# Substitutions in a nanobody against a phytanoyl-CoA dioxygenase family protein

The target, a phytanoyl-CoA dioxygenase family protein from a Gammaproteobacteria bacterium: MDATTPSIEAAVERIGTEGFAVIPNLVDEDRLARLSEDSDALLHPIDQPGLNGTRATGRMFKGLFRSSRAFDDIIVHPTILAVVRGVLVGPKQTESGYSSHYGNAFRDIQLSTTMIKDVQPGEDIRALHQDDGYFPIPRPRQPLAVNTLLAIDPFTVANGATRLVPRSHHWSKKLEPDHDFVTVEMDAGSILIFNGAVWHGRGPNTTADRCRRALNIFYSCSWLRPLDGHYCGLPEADVDRLPAPLKALL

The starting binder, a 119-residue nanobody: QVQLQESGGGLVQAGGSLRLSCAASGSSISYATFGWYRQAPGKLRELVAAIGKYGAIVYADSVKGRFTISRDNAKNTVYLQMNSLKAEDTAVYYCNARRTRNGRRSDYWGQGTQVTVSS

This is the structural model for those sequences.
């Protein structure tokens, strides 16, 4: 075990206390190259010739799950799912006398939304926000969602790495856009995993010519409505053909 | 050096079909993402379709269901099958190869092939 790579249990504990954890080098160089190539293909519709330096808007390929099977292995990555379950469900619950008619369908995690994010050169900051703000349940409340950002390009201060406020997932107060933050730098292939209640945003991309791409996978408690809707927008016939680990998230 | 050569353009009646080809050569091209772009006179170049080496495919909304992109990795050749052509499809079609490393994009372009759709 790499001394700098947290165990699943350590990552879950850190997300519980600090609101976030980084798992360095989740994917190897070969898988990272494939992520880069497939992400470039999907980002072509957003990029136009000459766009560099002419329009500096955030780029997102939304609806990734319904559009491509190329990222499924990351969506069901055993380490990611174990950490997300540890945060949202905790230790696997024993049956509590509930009828097996529905099994544990309401006591698990689900896929909620997926996208590729591409922070372009010259793009301004994204202000602090909370990803679980969609759910109209008063705070304080249990964790409802976990977000993830897998670095396709390195995250640095210069290229718009994530900014976040540690421990803010515990707070019930109104979000303060000007609050102090830390910047989460990480090598390409690393993943940032954070509680949906954490106050976070990102810095500006002040580079002249470096985009910052990330695979963004958002999970939630399985009893909530997923943001991308039923089956994350995939037709039922296509769901029937998916491997069991993916079906379990829908 | 990376070189891209388009072929297969021409004049066709509305409702007809064409197949474009783009042959790529160069030592670094084998891991590139390929795209087809088009540019009509007085307009900006716009994406038509793109394809990754490992199966990611995207189409512009205006061509979905009518155009099909494919690639032959052994030949480093990308194809665009264009069916149900409309007058709006008239443009110079350019092949693109893209490679991104640590966020830095490298784009290579062909010289273009004219597609003219007559009504």
């Amino acid at each position: 075990m790499d001394a700098t790579t947290p165990s699943i249990e350590a990552a879950v504990e850190r997300i519980g206390t600090e609101g976030f954890a980084v798992i360095p080098n989740l994917v190897d160089e070969d898988r990272l190259a494939r992520l880069s190539e497939d992400s470039d293909a999907l980002l072509h519709p957003i990029d136009q010739p000459g766009l560099n330096g002419t329009r500096a808007t955030g780029r997102m390929f939304k609806g990734l799950f319904r559009s491509s099977r190329a990222f499924d292995d990351i969506i069901v990555h055993p380490t990611i799912l174990a950490v997300v379950r540890g945060v949202l469900v905790g230790p696997k619950q024993t049956e509590s006398g509930y009828s097996s008619h529905y099994g544990n369908a309401f006591r698990d995690i689900q896929l909620s939304t997926t996208m590729i994010k591409d922070v372009q050169p010259g793009e301004d900051i994204r202000a602090l926000h909370q990803d679980d703000g969609y759910f109209p349940i008063p705070r304080p409340r249990q964790p409802l969602a976990v977000n993830t950002l897998l670095a396709i390009d390195p995250f640095t201060v210069a290229n718009g790495a994530t900014r976040l406020v540690p421990r803010s997932h515990h707070w019930s107060k109104k979000l303060e856009p000007d609050h102090d933050f830390v910047t989460v730098e990480m090598d390409a292939g690393s993943i940032l995993i954070f509680n949906g209640a954490v106050w976070h945003g990102r810095g500006p991309n002040t580079t002249a010519d470096r985009c910052r791409r990330a695979l963004n996978i958002f999970y939630s408690c399985s009893w909530l409505r997923p943001l991308d809707g039923h089956y994350c927008g995939l037709p039922e016939a296509d769901v029937d053909r998916l491997p069991a680990p993916l079906k379990a998230l829908l | 050096q990376v070189q891209l050569q388009e072929s297969g353009g021409g004049l066709v009646q509305a409702g007809g079909s064409l197949r474009l080809s783009c042959a790529a050569s160069g030592s670094s091209i084998s891991y590139a993402t390929f795209g087809w772009y088009r540019q009509a006179p007085g307009k900006l170049r716009e994406l038509v379709a793109a394809i990754g080496k490992y199966g990611a495919i995207v189409y512009a909304d205006s061509v979905k269901g009518r155009f099909t992109i494919s690639r032959d990795n052994a030949k480093n050749t990308v194809y665009l099958q264009m069916n149900s052509l409309k007058a709006e499809d008239t443009a110079v079609y350019y092949c693109n190869a893209r490679r991104t490393r640590n966020g830095r994009r490298s784009d290579y372009w062909g010289q273009g092939t004219q597609v003219t759709v007559s009504s």

The site centred on a target helix spanning R34 to L42, the loop after it (H44, P45), and a second patch from D209 to R213. The binder's CDR1 and CDR2 loops lay against the helix, its framework met target H44, and CDR3 reached the second patch. Numbering is sequential along each chain and follows no antibody scheme.

All structures and outcomes were computed, not measured. Each variant was built on the template, meaning the best design up to that point.

## Y31K/R104M

With Y31K/R104M, predicted binding held about steady, and the starting design remained the template. In CDR1, Y31 had rested against target E37, which lysine only grazed. In CDR3, methionine kept R104's contact with target R210 but gave up its salt bridge to target D209. Relief of the repulsion between the two arginines may have offset that loss.

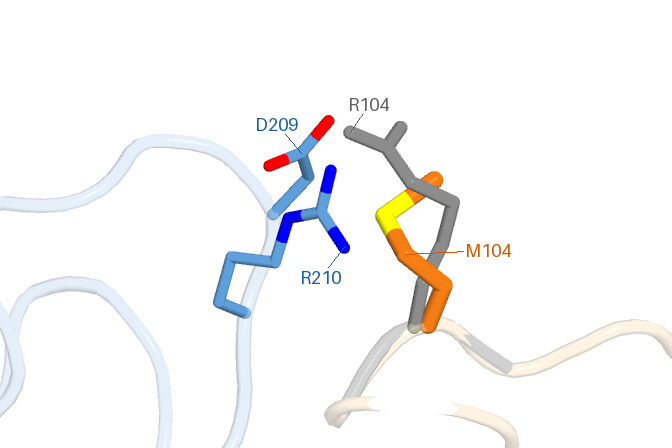
R104M beside target D209 and R210, with the old side chain gray, the new one orange and target residues blue. Here and below, any dashes link polar atoms that lie close in one sampled model; the description keeps to bonds found in a majority of the models.

## Y31D/A56L/R98H

Y31D/A56L/R98H was predicted to improve binding greatly, and this variant became the template. In CDR2, leucine kept alanine's contacts with target D38 and L42 and added A41, plausibly burying more of the helix's nonpolar surface. In CDR3, H98 traded arginine's salt bridge with target D47 for a hydrogen bond to the backbone of target D40. Binder D31 sat near the like-charged target E37, an unlikely source of benefit. The whole pose also shifted, so no single substitution could take the credit.

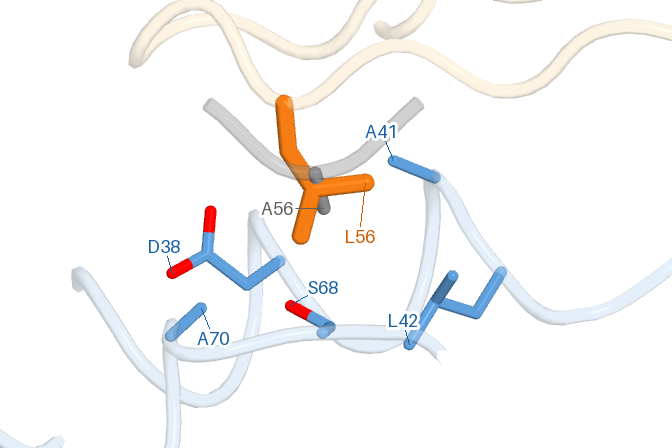
A56L among target D38, A41, L42, S68 and A70.

## F34M/V58N

Modelled binding by the F34M/V58N variant surpassed that of the template, and both substitutions were carried forward. In CDR2, V58 had only brushed target A41 and L42, whereas asparagine settled against L42. Neither residue at CDR1 position 34 made lasting contact with the target, although an indirect effect remained possible.

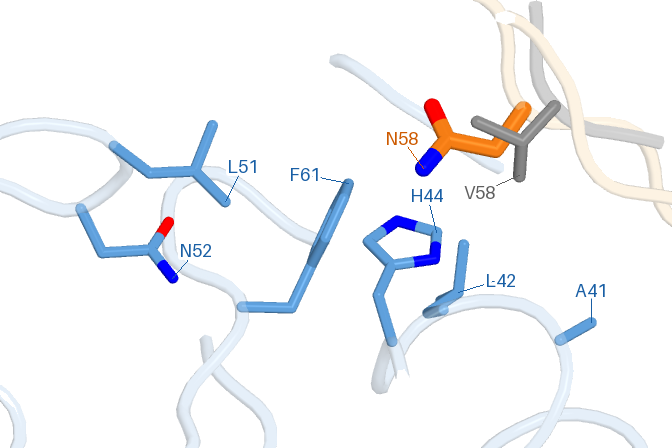
V58N near target A41, L42, H44 and F61.

## T33S/Y54S

After T33S/Y54S, the binder was expected to hold the target far more loosely than the template did. T33 in CDR1 had lain against target D40 and A41, and Y54 in CDR2 against target R34 and E37. The serines instead formed hydrogen bonds, to the target's A41 backbone and D38 respectively, and binder K53 gained a salt bridge to target E37. These polar gains apparently could not repay the lost packing, and the pair was dropped.

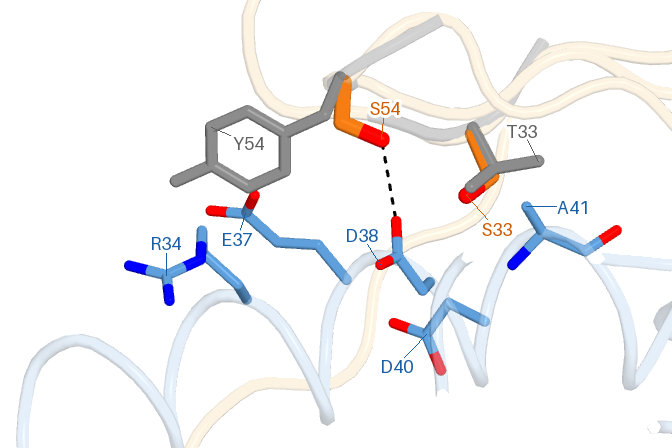
T33S/Y54S along target R34, E37, D38, D40 and A41.

## N58H/R105M

For this binder, N58H/R105M severely hindered predicted binding and was not kept. H58 retained contact with target L42 and added F61. In CDR3, R105 had leaned on target R59 despite their like charges, while methionine lay against target Q120, P121 and C211. Binder framework residue W109 lost target I46, but the contacts did not clearly explain so large a decline.

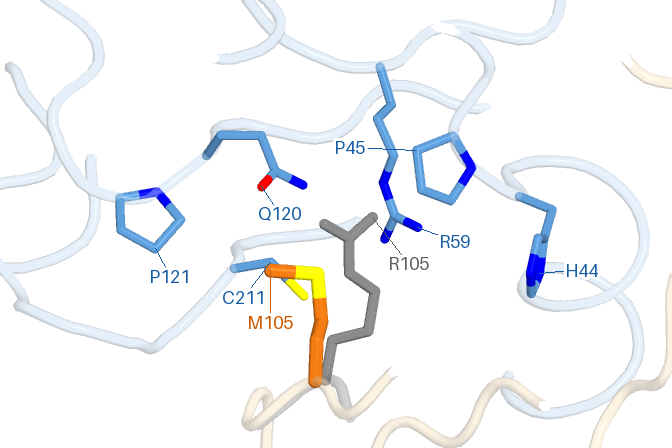
R105M with target R59, Q120, P121 and C211.

## L56I/R104K/R105V

The binder bearing L56I/R104K/R105V was computed to stick far worse than the template, which stayed in place. Two changes looked conservative: I56 kept leucine's partners and added target A70, and K104 preserved the salt bridge to target D209. V105 exchanged target R59 for C211, and binder W109 again lost target I46. That recurrence cast suspicion on replacing R105, without isolating it.

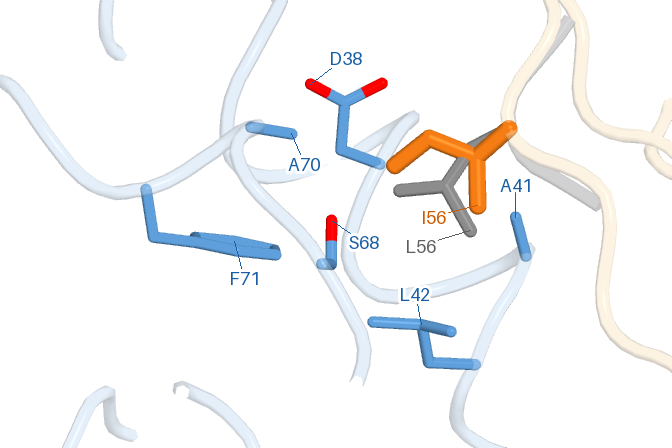
L56I among target D38, A41, L42 and A70.

## G52F/H98N

With G52F/H98N, predicted binding deteriorated sharply, and the variant was set aside. No reliable pose emerged, so its contacts were unknown. In the template, G52 of CDR2 just touched target A41, while H98 hydrogen-bonded to the target backbone at D40 and L43. A phenyl ring may not have fitted where glycine sat, and asparagine may have missed those bonds.

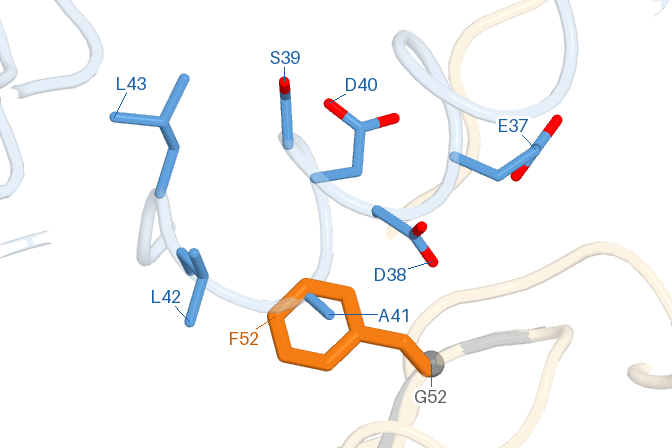
G52F laid onto the template's pose, beside target E37 through L43.

## H98Y/G103L

H98Y/G103L was predicted to impair binding greatly and was discarded. Tyrosine hydrogen-bonded to target R59 and Q120 in place of histidine's backbone partners. In CDR3, G103 had paired backbone to backbone with target C211; leucine instead bonded to target R210 and touched P154. The binder's Y37 and W109 also lost packing against target H44 and P45 respectively, suggesting that the new contacts came at the expense of the existing fit.

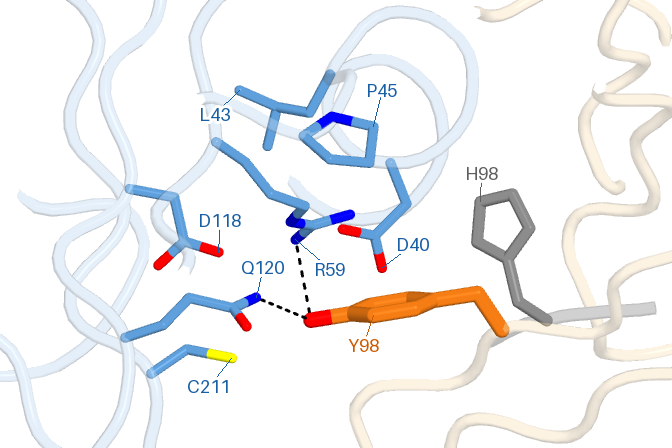
H98Y with target D40, L43, P45, R59 and Q120.

## G52V/Y54Q/R104G

Modelled binding by the G52V/Y54Q/R104G variant trailed far behind that of the template, which was retained. The binder could not be placed with confidence. Valine added bulk next to target A41, glutamine removed the ring that had covered target R34 and E37, and glycine removed the charge that had paired with target D209. Losing that salt bridge had been tolerated in Y31K/R104M, making the CDR2 changes likelier causes, though glycine could also have loosened CDR3.

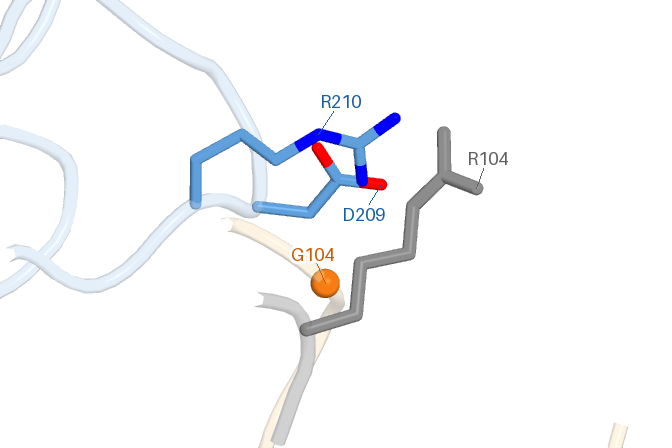
R104G beside target D209 and R210.

## R99E/T100I/G103E

After R99E/T100I/G103E, the binder's computed grip was much looser than the template's, and none of these CDR3 changes was kept. Position 99 only skimmed target D40 before and after. E103 kept the backbone bond to target C211 and gained a salt bridge to target R210. Isoleucine, however, touched target D40 and R213 without T100's hydrogen bonds to D40. Covering a carboxylate while removing its hydroxyl partner is generally costly, and may have been so here.

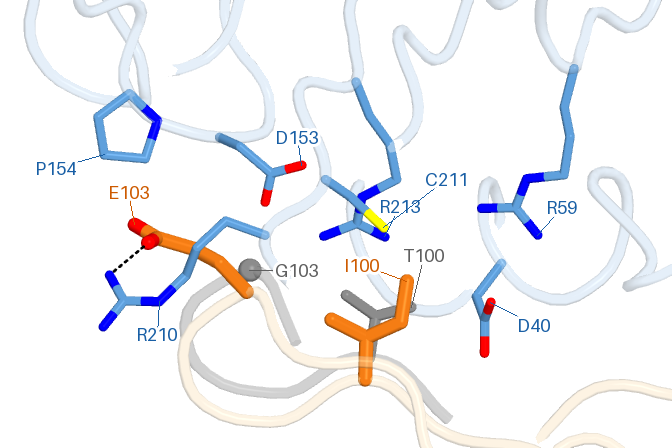
T100I/G103E with target D40, R210, C211 and R213.

## H98L/T100A

For this binder, H98L/T100A greatly hindered predicted binding and was rejected. There was no dependable pose to inspect. Both original residues had hydrogen-bonded to target D40, and neither replacement had a polar side chain, so CDR3 plausibly lost its anchor on the helix.

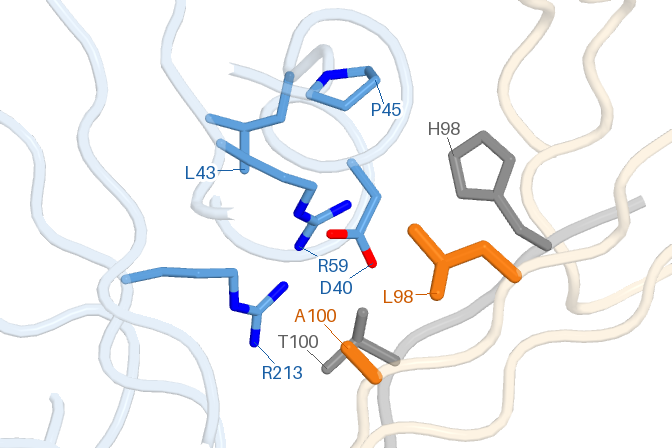
H98L/T100A near target D40, L43, P45 and R213.

## T33R/R105V

The binder bearing T33R/R105V was expected to stick far worse than the template and went no further. Its placement was uncertain. A long arginine may have crowded target D40 and A41, where threonine had fitted, but R105V also removed the side chain that had lain on target R59.

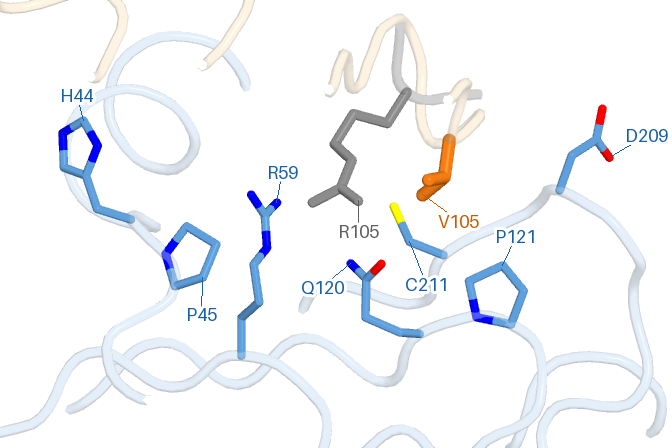
R105V with target P45, R59, D209 and C211.

## H98I/R105V

With H98I/R105V, computed binding fell steeply, leaving the template unchanged. Isoleucine lost histidine's bonds to the target backbone and scarcely reached target D40. Valine left target R59 and only grazed D209 and C211. New contacts appeared elsewhere, including a hydrogen bond from binder N58 to the target's A41 backbone, but binder L56 lost target A41 and binder W109 lost target I46.

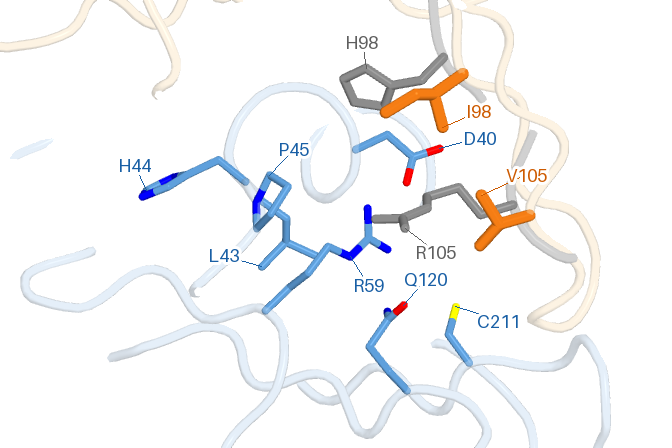
H98I/R105V among target D40, L43, P45, R59 and C211.

## G52A/H98Y/R105E

G52A/H98Y/R105E was predicted to impair binding severely and was not adopted. Glutamate might have seemed a natural partner for target R59, but no trustworthy pose was available to show such a pairing. Any benefit may have been outweighed by a new methyl group beside target A41 and the loss of H98's bonds to the target backbone.

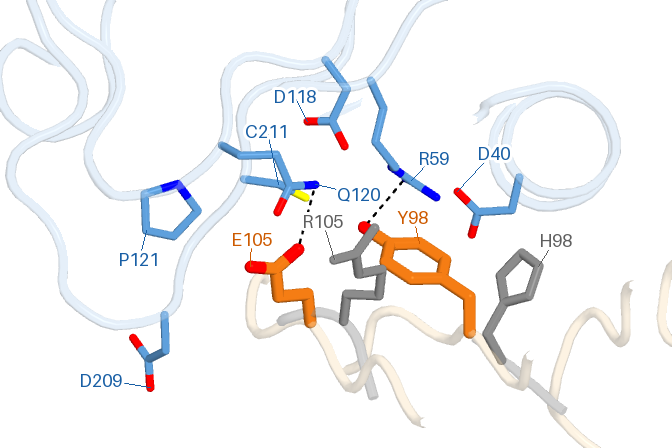
H98Y/R105E with target D40, R59, D118 and Q120.

## N58D/N102D

Modelled binding by the N58D/N102D variant exceeded that of the template, which it replaced. D58 kept asparagine's contact with target L42, added F61 and H44, and hydrogen-bonded to H44. A carboxylate is a good acceptor for a histidine NH. In CDR3, position 102 bonded through its backbone to target R210 both before and after. The visible gain was thus at position 58, although neither substitution was tested alone.

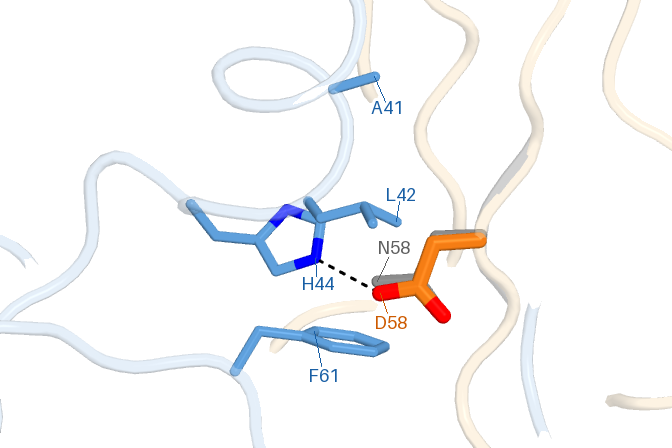
N58D beside target A41, L42, H44 and F61.

## G52W/Y54W/R101Y

After G52W/Y54W/R101Y, the binder was predicted to hold on far more loosely than the template, and the changes were dropped. The pose was unresolved. The tryptophans may have overfilled the space against target R34, E37 and A41, and tyrosine could not reproduce the salt bridge from CDR3's R101 to target E37.

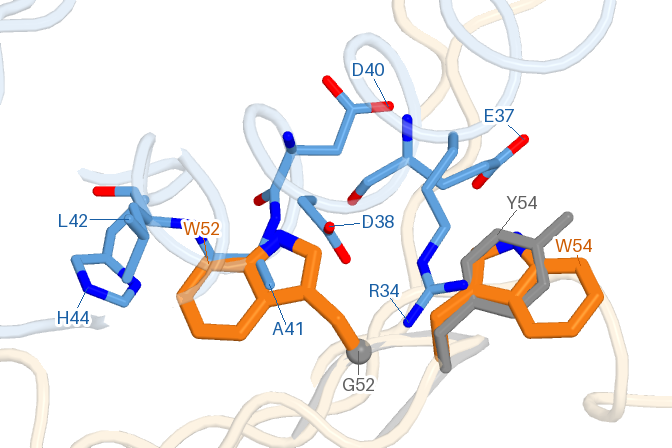
G52W/Y54W laid onto the template's pose, near target R34, E37, D38 and A41.

## The resulting design

The best design carried Y31D/F34M/A56L/V58D/R98H/N102D. It had a confidently modelled interface and was predicted to bind far better than the start.

Its sequence: QVQLQESGGGLVQAGGSLRLSCAASGSSISDATMGWYRQAPGKLRELVAAIGKYGLIDYADSVKGRFTISRDNAKNTVYLQMNSLKAEDTAVYYCNAHRTRDGRRSDYWGQGTQVTVSS

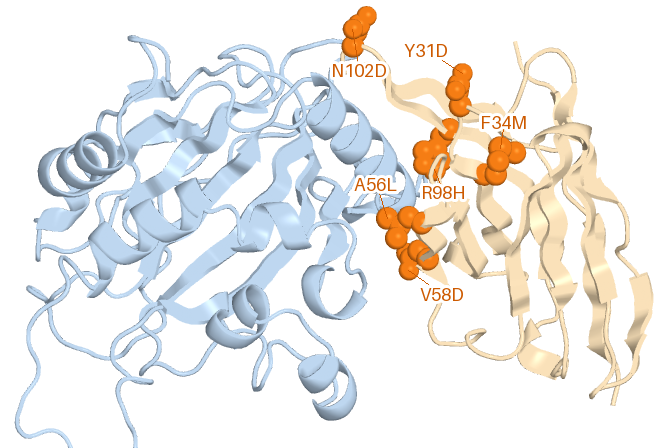
The whole final complex, with the target pale blue, the binder pale orange and side chains that differ from the start as orange spheres.

## What this target wants from a binder

Because substitutions always came in groups, preferences at single positions are inferences. Along the target helix, the predictions favored a compact threonine at binder position 33, tyrosine at 54 and a nonpolar leucine at 56. At 58 they favored a small polar residue, especially an aspartate able to bond to target H44. The binder's aromatic Y37 and W109 covered target P45 and I46.

In CDR3, they favored hydrogen bonding from H98 and T100 to target D40, glycine at 103 against the backbone of target C211, and arginine at 105 despite the nearby target R59. Binder positions 31 and 104 appeared more tolerant.

The predictions argued against any side chain at binder position 52, since every variant with one lacked a reliable pose. They also disfavored trading established packing or bonds to the target backbone for new polar contacts elsewhere.